Student: The target is a putative Se/S carrier protein-like domain-containing protein from Peptococcaceae, possibly just one domain of it.

Target sequence: MVEQEFYVISFESTHYAIMTEKKLKEKFPVDMVPTPRCITASCGLSLKIHADLIQDVIRELKAANLDVKMFNLYVIKRTPQGDEARKIDWQ

Starting antibody Fv: VH: EVKLQQSGAELVKPGASVKLSCTASGFTISESFIHWVKQRPGQGLEWIGRIYLRGNLIKYDPKFQGKATITVDMYSNIAYLRLTSLTSEDTAVYYCGRSSETISLDLWGAGTTVTVSS VL: DIELTQSPSSVPVTLGESVSISCRSSTSLLSLINLYALYWFLQRPGQSPQLLIYYASNRFSGVSDRFSGSGSGTDFTLRISRVEAGDFGVYYCLQVLELPLTFGSGTKLEIK

Co-folded model of the target and the binder:
């Protein structure tokens, strides 16, 4: 049985997380959430992104010339044993 | 239990309009993408469009622009598909479906048959 | 629009045999998140479609491990091992890379 999954974008600083949230909220519904404990990040804030929007969100981030080194994309899988994170390489 | 319940069959005349409903149970419809899909008799599936009410995002296949209107009533937890200026080409089964957080169209309604008869 | 061409259009199969169904896309379905945006559905006679495979190779919850998806770029395959009576119907691929979302033409699996 496949468990529930969701996507998050983690950040290397709180300032960058807030700035990116403001930019994306101009076009997309994004949720600022606590960074899942199963991932290691410099910032305790992450953006939760709906799967149907993730392609468009990434396109917008690239068009805005934001430093891609300041973002990491993960898929979080909830299992009976706890949350698991997989880092997703993106273009 | 998570499900989508669609309204009953419609027999309508050419030139009329029809409004189909799709009621969500076990999840909040305004927090999900809701899709509509058309299937003509003996034919394949055609995506009509989708709505994500929370994000004020509504998109249509250009072929259905002007023909179909997708709305959601967040109070009643019902999605609607309105079809106008009906012709025989609109005779089909219309499915609603939703996308979860990570998976598109993971849940479908049973479909509503619309028959346009002159 | 992205076109999906499925082959064969129909295939007769004996219970217990294995079968493969092909879906070819007019363009690469590799998304910006390095997942192939290709889904597989089964529509049994008189029923709505049900999801089998998402992102080319991931089985949806509750789907038998007799179903497996594979492929990359423009070419994708659904394999059904040890075909059972409940597997007969029409199989559709769907691309979710860009709007409008588009379905393949369908492959009918029927008893031989």
């Amino acid at each position: 049985m496949v468990e529930q999954e969701f996507y998050v974008i983690s950040f290397e600083s709180t300032h960058y997380a807030i700035m990116t949230e403001k930019k994306l909220k101009e076009k997309f519904p994004v949720d600022m959430v606590p960074t899942p404990r199963c991932i290691t990040a410099s910032c305790g804030l992450s953006l939760k992104i709906h799967a149907d929007l993730i392609q468009d969100v990434i396109r917008e981030l690239k068009a805005a010339n934001l430093d891609v080194k300041m973002f990491n994309l993960y898929v979080i899988k909830r299992t009976p044993q706890g949350d698991e994170a997989r880092k997703i390489d993106w273009q | 239990e998570v499900k989508l319940q669609q309204s009953g069959a419609e027999l309508v005349k050419p030139g009329a309009s029809v409004k189909l409903s799709c009621t969500a149970s076990g999840f909040t419809i305004s927090e999900s993408f809701i899709h509509w899909v058309k299937q003509r008799p003996g034919q394949g599936l055609e995506w009509i469009g989708r709505i994500y009410l929370r994000g004020n995002l509504i998109k249509y296949d250009p072929k259905f622009q002007g023909k179909a209107t997708i709305t959601v009533d967040m109070y009643s937890n019902i999605a609607y598909l309105r079809l106008t200026s009906l012709t025989s080409e609109d005779t089909a089964v219309y499915y609603c479906g939703r996308s979860s957080e990570t998976i598109s169209l993971d849940l479908w309604g049973a479909g509503t048959t619309v028959t346009v008869s002159s | 629009d992205i076109e999906l061409t499925q082959s064969p259009s129909s295939v007769p199969v004996t219970l217990g045999e294995s079968v493969s169904i092909s879906c070819r896309s007019s363009t690469s379905l590799l998304s910006l998140i390095n997942l192939y945006a290709l889904y597989w559905f089964l529509q049994r006679p008189g029923q709505s479609p049900q999801l089998l495979i998402y992102y080319a190779s991931n089985r949806f919850s509750g789907v038998s491990d007799r179903f497996s998806g594979s492929g990359s770029g423009t070419d994708f395959t659904l394999r059904i091992s040890r075909v059972e009576a409940g597997d007969f119907g029409v199989y559709y691929c769907l691309q979710v890379l860009e709007l409008p979302l588009t379905f393949g033409s369908g492959t009918k699996l029927e008893i031989k």

Where is the site?

Tutor: It spans the target's Glu5–Tyr7 strand, Pro29 and Asp31, the stretch from His50 to Arg59, and the tail ending at Gln91. Numbering runs sequentially along each chain, not by an antibody scheme. Every structure and outcome here is computed, and nothing is measured.

Student: Which way does affinity move with VH S100F and T102I plus VL S61N?

Tutor: Downward, in the prediction. VH Ser100 starts with a backbone hydrogen bond to target His50, VH Thr102 lies against the Glu5–Tyr7 strand, and VL Ser61 has no steady contact. The variant has no reliable pose, so crowding in CDR-H3 is only a guess.

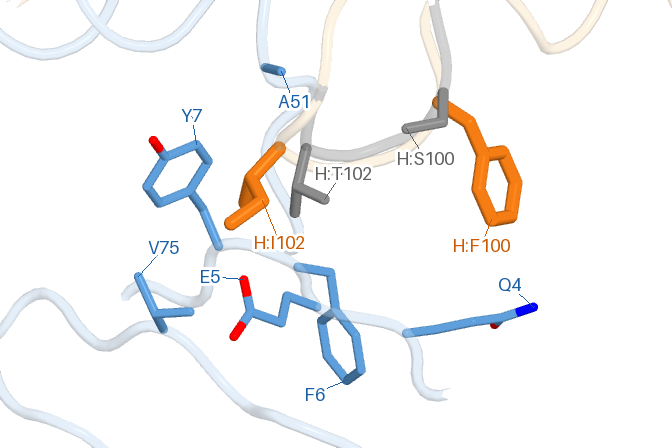
VH T102I and S100F by target Glu5, Phe6 and Tyr7, with old side chains gray, new ones orange and the target blue. The close-ups each come from a single predicted structure, whose polar contacts are dashed; the description keeps to bonds found in a majority of the models.

Student: Is binding enhanced by VL N34T, L35F and S61L?

Tutor: No, it is predicted to be essentially unaltered. Thr34 keeps the hydrogen bond to target Asp89's backbone but trades the one to Gln91 for packing. Phe35 reaches target Ile88, and Leu61 target Val2. The extra contact brings no evident gain.

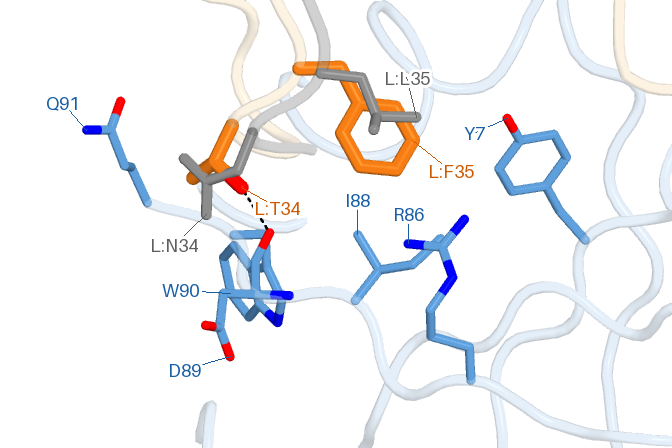
VL N34T and L35F near target Ile88 to Gln91.

Student: Is VH E101P with D106T worth synthesizing for tighter binding?

Tutor: Yes, it is predicted to bind better and becomes the best design so far. Position 101 gives up a salt bridge to target Lys48, but proline packs against Glu3 and Phe6 and keeps the backbone bond to Ala51. VH Thr106 makes no steady contact, while VH Arg98 gains a salt bridge to target Glu3, and VH Thr102 a hydrogen bond to Glu5. Shedding two negative charges may suit this acidic patch, though neither mutation is tested alone.

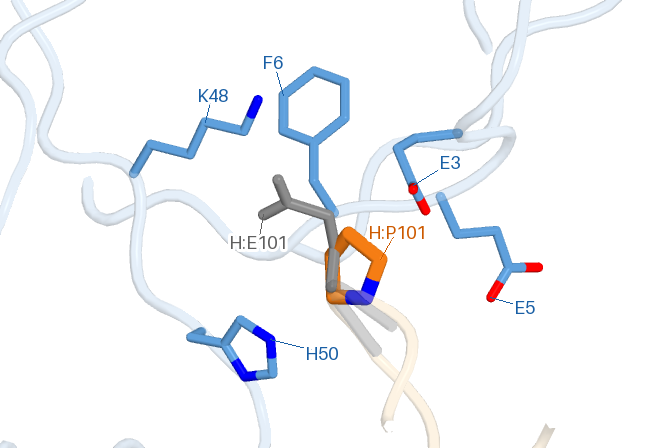
VH E101P near target Glu3, Phe6 and Lys48.

Student: Building on that, are VH Y52L and P101Y likely to strengthen binding?

Tutor: No, they are predicted to weaken it. Leu52 still rests on target Pro29. Tyr101 leaves target Phe6 for Lys48, Ile49 and His50, so the large ring may fit less well than proline.

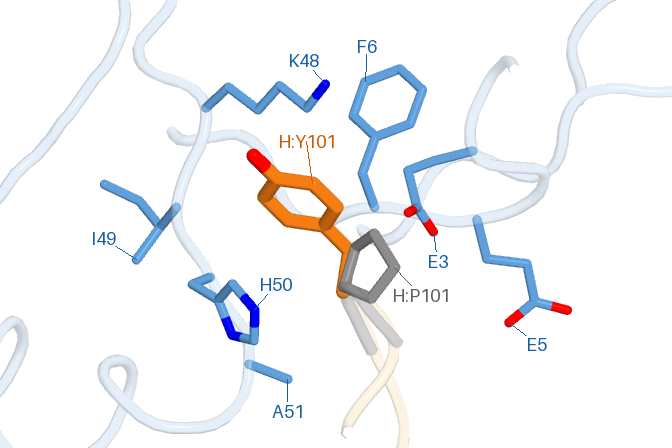
VH P101Y near target Phe6, Lys48 and His50.

Student: Could VH L57M and S100L with VL L32N boost binding?

Tutor: No, predicted binding falls sharply, leaving no trustworthy pose. VL Leu32 normally covers target Gln55, Ile58 and Arg59, which polar asparagine may do poorly. But VH Ser100 also changes, as does VH Leu57, which lies on target Pro29 and Leu53.

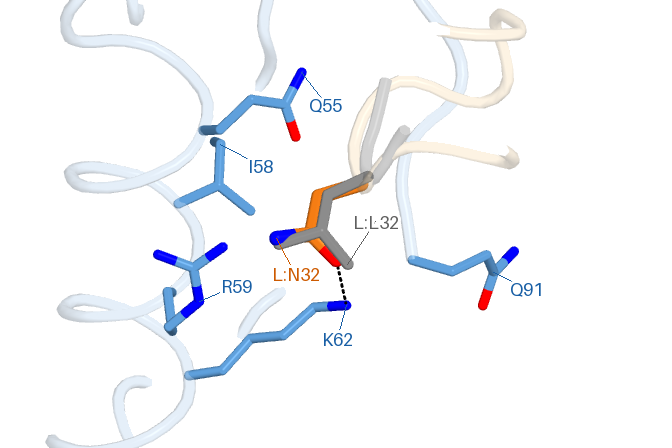
VL L32N near target Gln55, Ile58 and Arg59.

Student: Where does affinity go with VH R50Q and P101Y plus VL L30Y?

Tutor: The prediction goes down. Neutral Gln50 only grazes target Asp52, losing arginine's salt bridge and hydrogen bond. Tyr101 keeps target Phe6 this time, and VL Tyr30 gains Gln91, apparently without compensating.

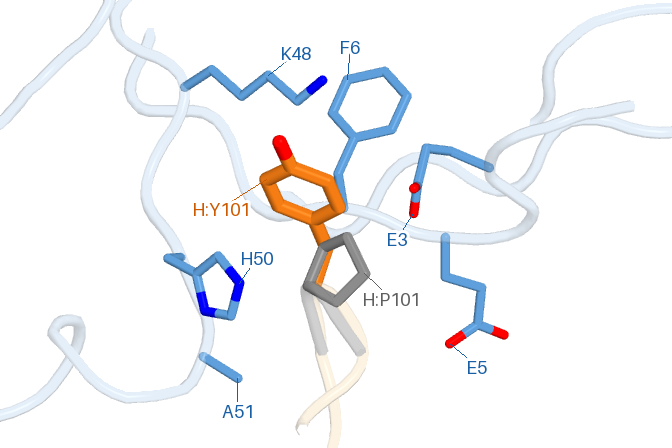
VH P101Y near target Glu3, Phe6 and His50.

Student: Do VH G26W and F33T enhance binding?

Tutor: No, modelled binding is about the same. Phe33 packs against target His50, Asp52 and Leu53, whereas threonine hydrogen-bonds to the first two. VH Tyr52 picks up His50 and Leu53, perhaps covering for the missing ring. Trp26 merely brushes target Met1.

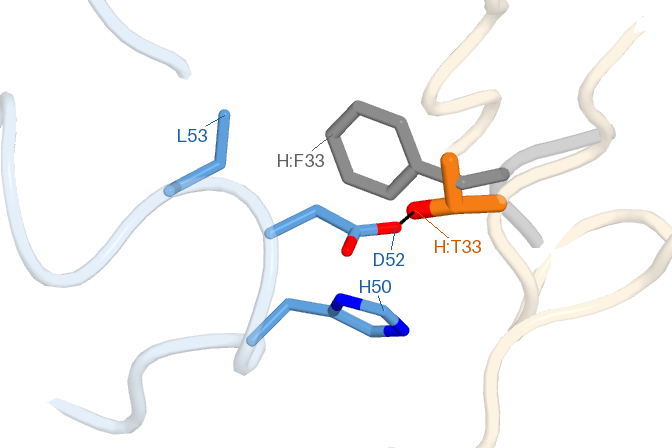
VH F33T by target His50, Asp52 and Leu53.

Student: Would VH F33Y, R98S and S100D be worth making?

Tutor: No, predicted binding is far worse, with no dependable pose. Ser98 cannot keep arginine's salt bridge to target Glu3, and Asp100 adds negative charge near an acidic surface. Either could matter, as could Tyr33's added hydroxyl.

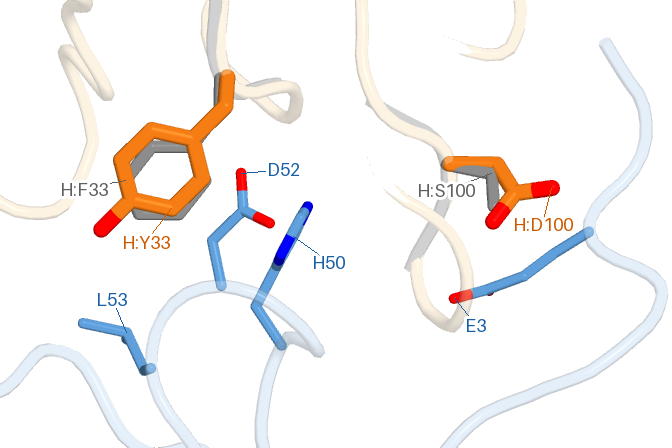
VH F33Y and S100D near target Glu3, His50 and Asp52.

Student: Are VH G26I, R54T and S104R likely to strengthen binding?

Tutor: No, they are predicted to be neutral. Arg104 replaces serine's hydrogen bond to target Asp52 with a salt bridge and also bonds to Ala51's backbone. Thr54 loses the salt bridge to target Asp31, so gain and loss may cancel. Ile26 has no steady contact.

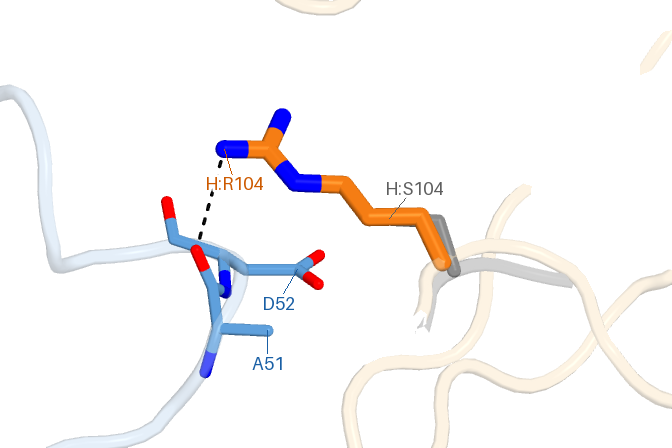
VH S104R by target Ala51 and Asp52.

Student: Might VH L57R with VL L32V and N34H boost binding?

Tutor: No, they are expected to reduce it. Arg57 swaps target Leu53 for Phe28. The shorter Val32 loses target Arg59 and the backbone bond to Gln91, while His34 keeps the bond to Asp89. Losing the two leucines' packing is a plausible cause.

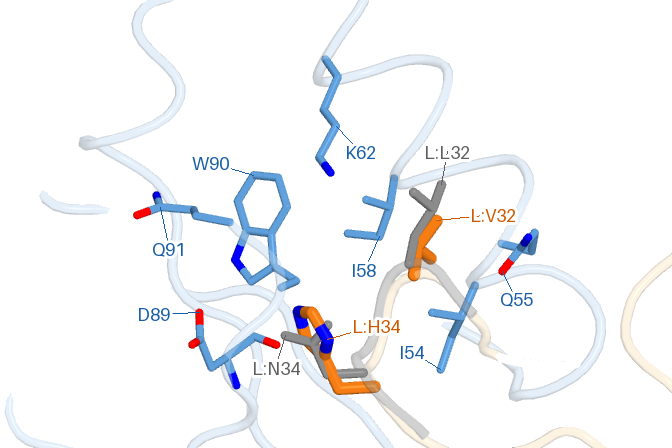
VL L32V and N34H near target Gln55, Ile58 and Asp89.

Student: How does affinity shift with VH F33Y and S100Y plus VL N34S?

Tutor: Steeply downward, by prediction, and no pose is reliable. Both VH positions adjoin target His50, where added bulk may not fit. The effect of shortening VL Asn34, the partner of target Asp89, cannot be separated out.

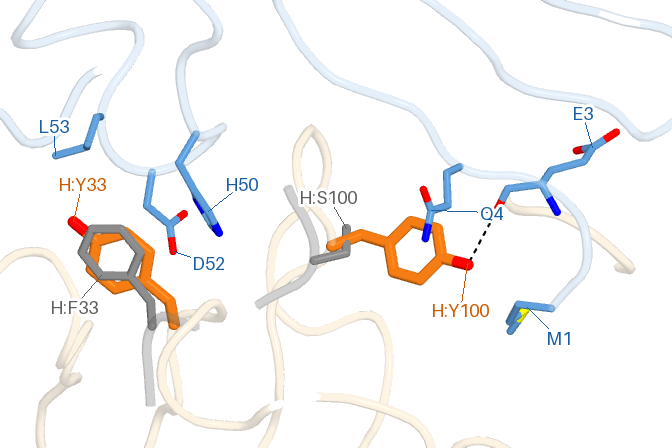
VH F33Y and S100Y near target Glu3, His50 and Asp52.

Student: Is binding enhanced by VH F33N, G55E and S104Q?

Tutor: No, it is greatly diminished in the prediction, which finds no convincing pose. Phe33 and Ser104 both contact target Asp52, so its surroundings may be disturbed. Replacing Gly55, beside target Pro29, could also strain CDR-H2.

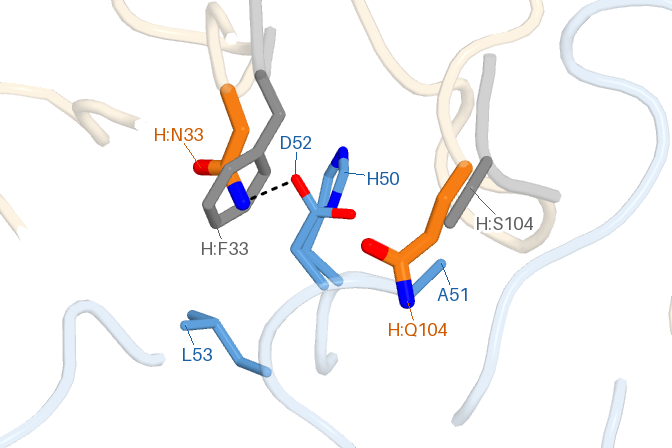
VH F33N and S104Q around target Asp52.

Student: Should I synthesize VH F33L with VL L32T and L97H?

Tutor: No, it is predicted to bind much worse, without a dependable pose. VH Phe33's ring on target Leu53 and VL Leu32's reach across Ile58 both go, possibly loosening two anchors at once. VL Leu97 only skims target Gln55 to begin with.

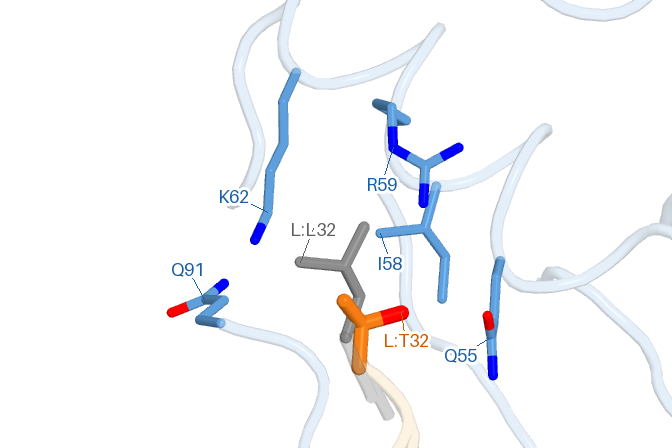
VL L32T near target Gln55, Ile58 and Arg59.

Student: Are VH Y52L and L53Q with VL N58T likely to strengthen binding?

Tutor: Yes, the prediction improves, making this the best design so far. Leu52 keeps target Pro29 and adds His50. VH Gln53 and VL Thr58, like their predecessors, make no steady contact, so the contacts explain little. Y52L also appears in the weaker design with P101Y, which casts suspicion on Tyr101 there without proving Leu52 helps here.

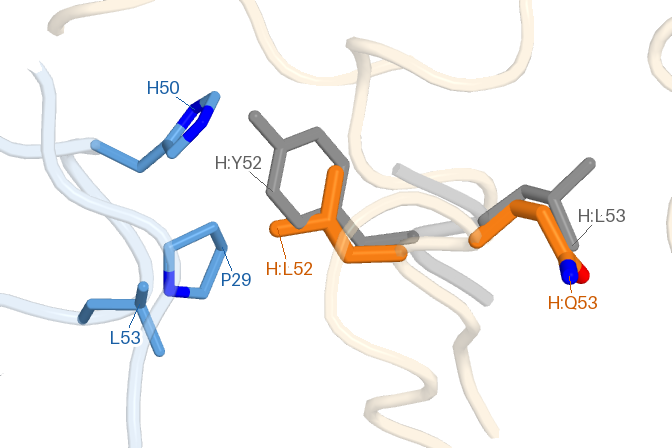
VH Y52L and L53Q near target Pro29, His50 and Leu53.

Student: From there, could VH P101Y with VL L97Y and L99Y boost binding?

Tutor: No, a large drop is predicted. Tyr101 gains a hydrogen bond to target Asp31 but leaves Phe6. VL Tyr97 makes a backbone bond to target Gln55, and VL Tyr99 grazes Asp52. Meanwhile VH Arg50 and Thr102 lose hydrogen bonds to target Asp52 and Glu5, suggesting the rings disturb the fit.

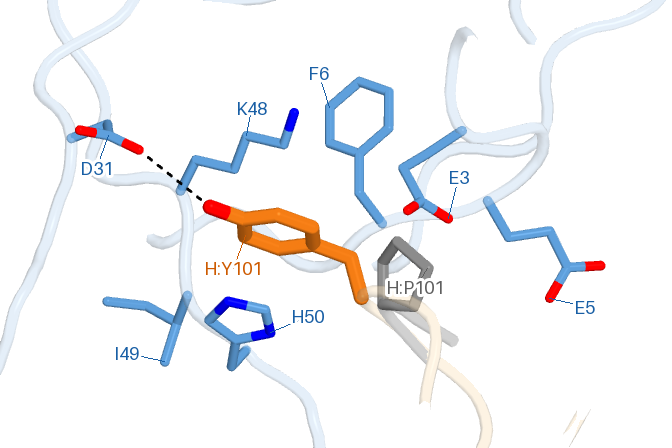
VH P101Y near target Phe6, Asp31 and His50.

Student: Which direction does affinity take with VH S99L and P101L plus VL Y55S?

Tutor: Downward, as modelled. Leu99 cannot make serine's hydrogen bond to target Asp52, and VH His35 and Arg50 lose theirs too. Leu101 and VH Ser100 bond to Asp52 instead, but proline's contacts with Glu3, Phe6 and Ala51 vanish, suggesting a shifted loop. VL Ser55 loses a faint touch on target Tyr7.

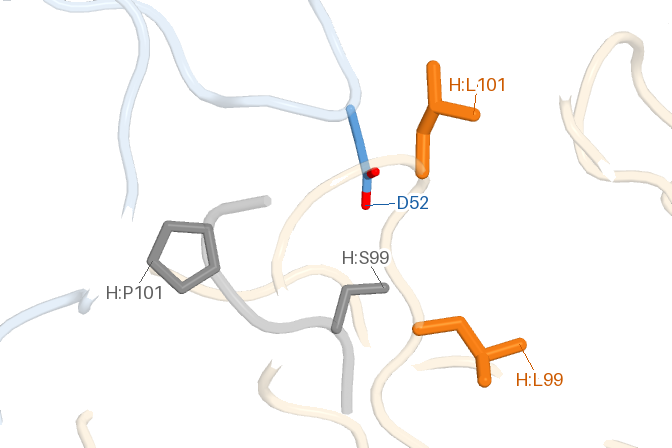
VH P101L and S99L by target Asp52, with the old binder laid onto the new pose.

Student: Do VH F33L, G55P and S99L enhance binding?

Tutor: No, predicted binding is much diminished, and no pose is credible. Target Asp52 stands to lose both Phe33's ring and Ser99's hydroxyl, while Pro55 may distort CDR-H2.

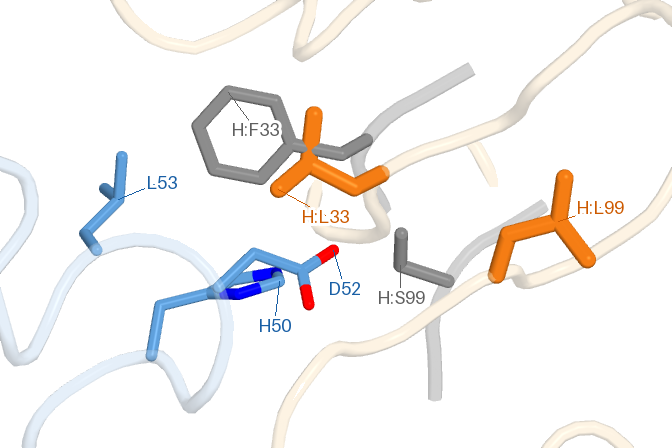
VH F33L and S99L by target His50, Asp52 and Leu53.

Student: Which design is best overall?

Tutor: The one carrying VH Y52L, L53Q, E101P and D106T with VL N58T. It is predicted to bind far better than the start, with moderate confidence in its interface.

Final sequence: VH: EVKLQQSGAELVKPGASVKLSCTASGFTISESFIHWVKQRPGQGLEWIGRILQRGNLIKYDPKFQGKATITVDMYSNIAYLRLTSLTSEDTAVYYCGRSSPTISLTLWGAGTTVTVSS VL: DIELTQSPSSVPVTLGESVSISCRSSTSLLSLINLYALYWFLQRPGQSPQLLIYYASTRFSGVSDRFSGSGSGTDFTLRISRVEAGDFGVYYCLQVLELPLTFGSGTKLEIK

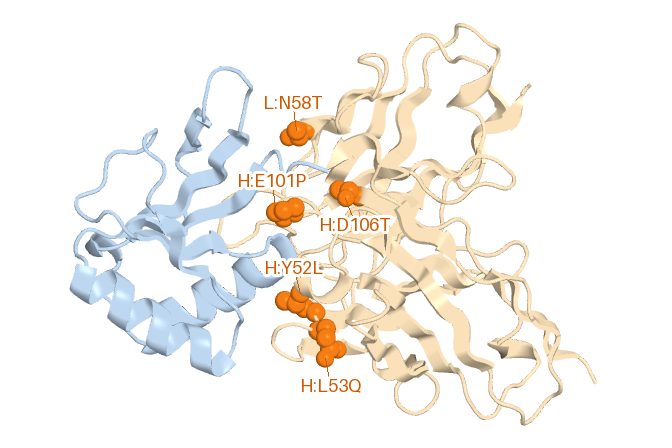
The final complex, with the target pale blue, the binder pale orange and side chains changed from the start as orange spheres.

Student: So what does this target want?

Tutor: The predictions favor hydrogen-bond donors around target Asp52, from VH His35, Arg50, Ser99 and Ser104, with Phe33 packed alongside. For the target's acidic N-terminal stretch, they favor VH Arg98, Pro101 and Thr102. Nonpolar side chains suit target Pro29 and Leu53, met by VH Leu52 and Leu57, and target Ile54 and Ile58, met by VL Ile33 and Leu32. VH Arg54 pairs with target Asp31.

They disfavor tyrosine at VH 101 and replacing VH Ser100, VH Ser99 or VL Leu32. At VH 33, only threonine holds level with phenylalanine. Since mutations always come in groups, these are patterns rather than verdicts on single residues.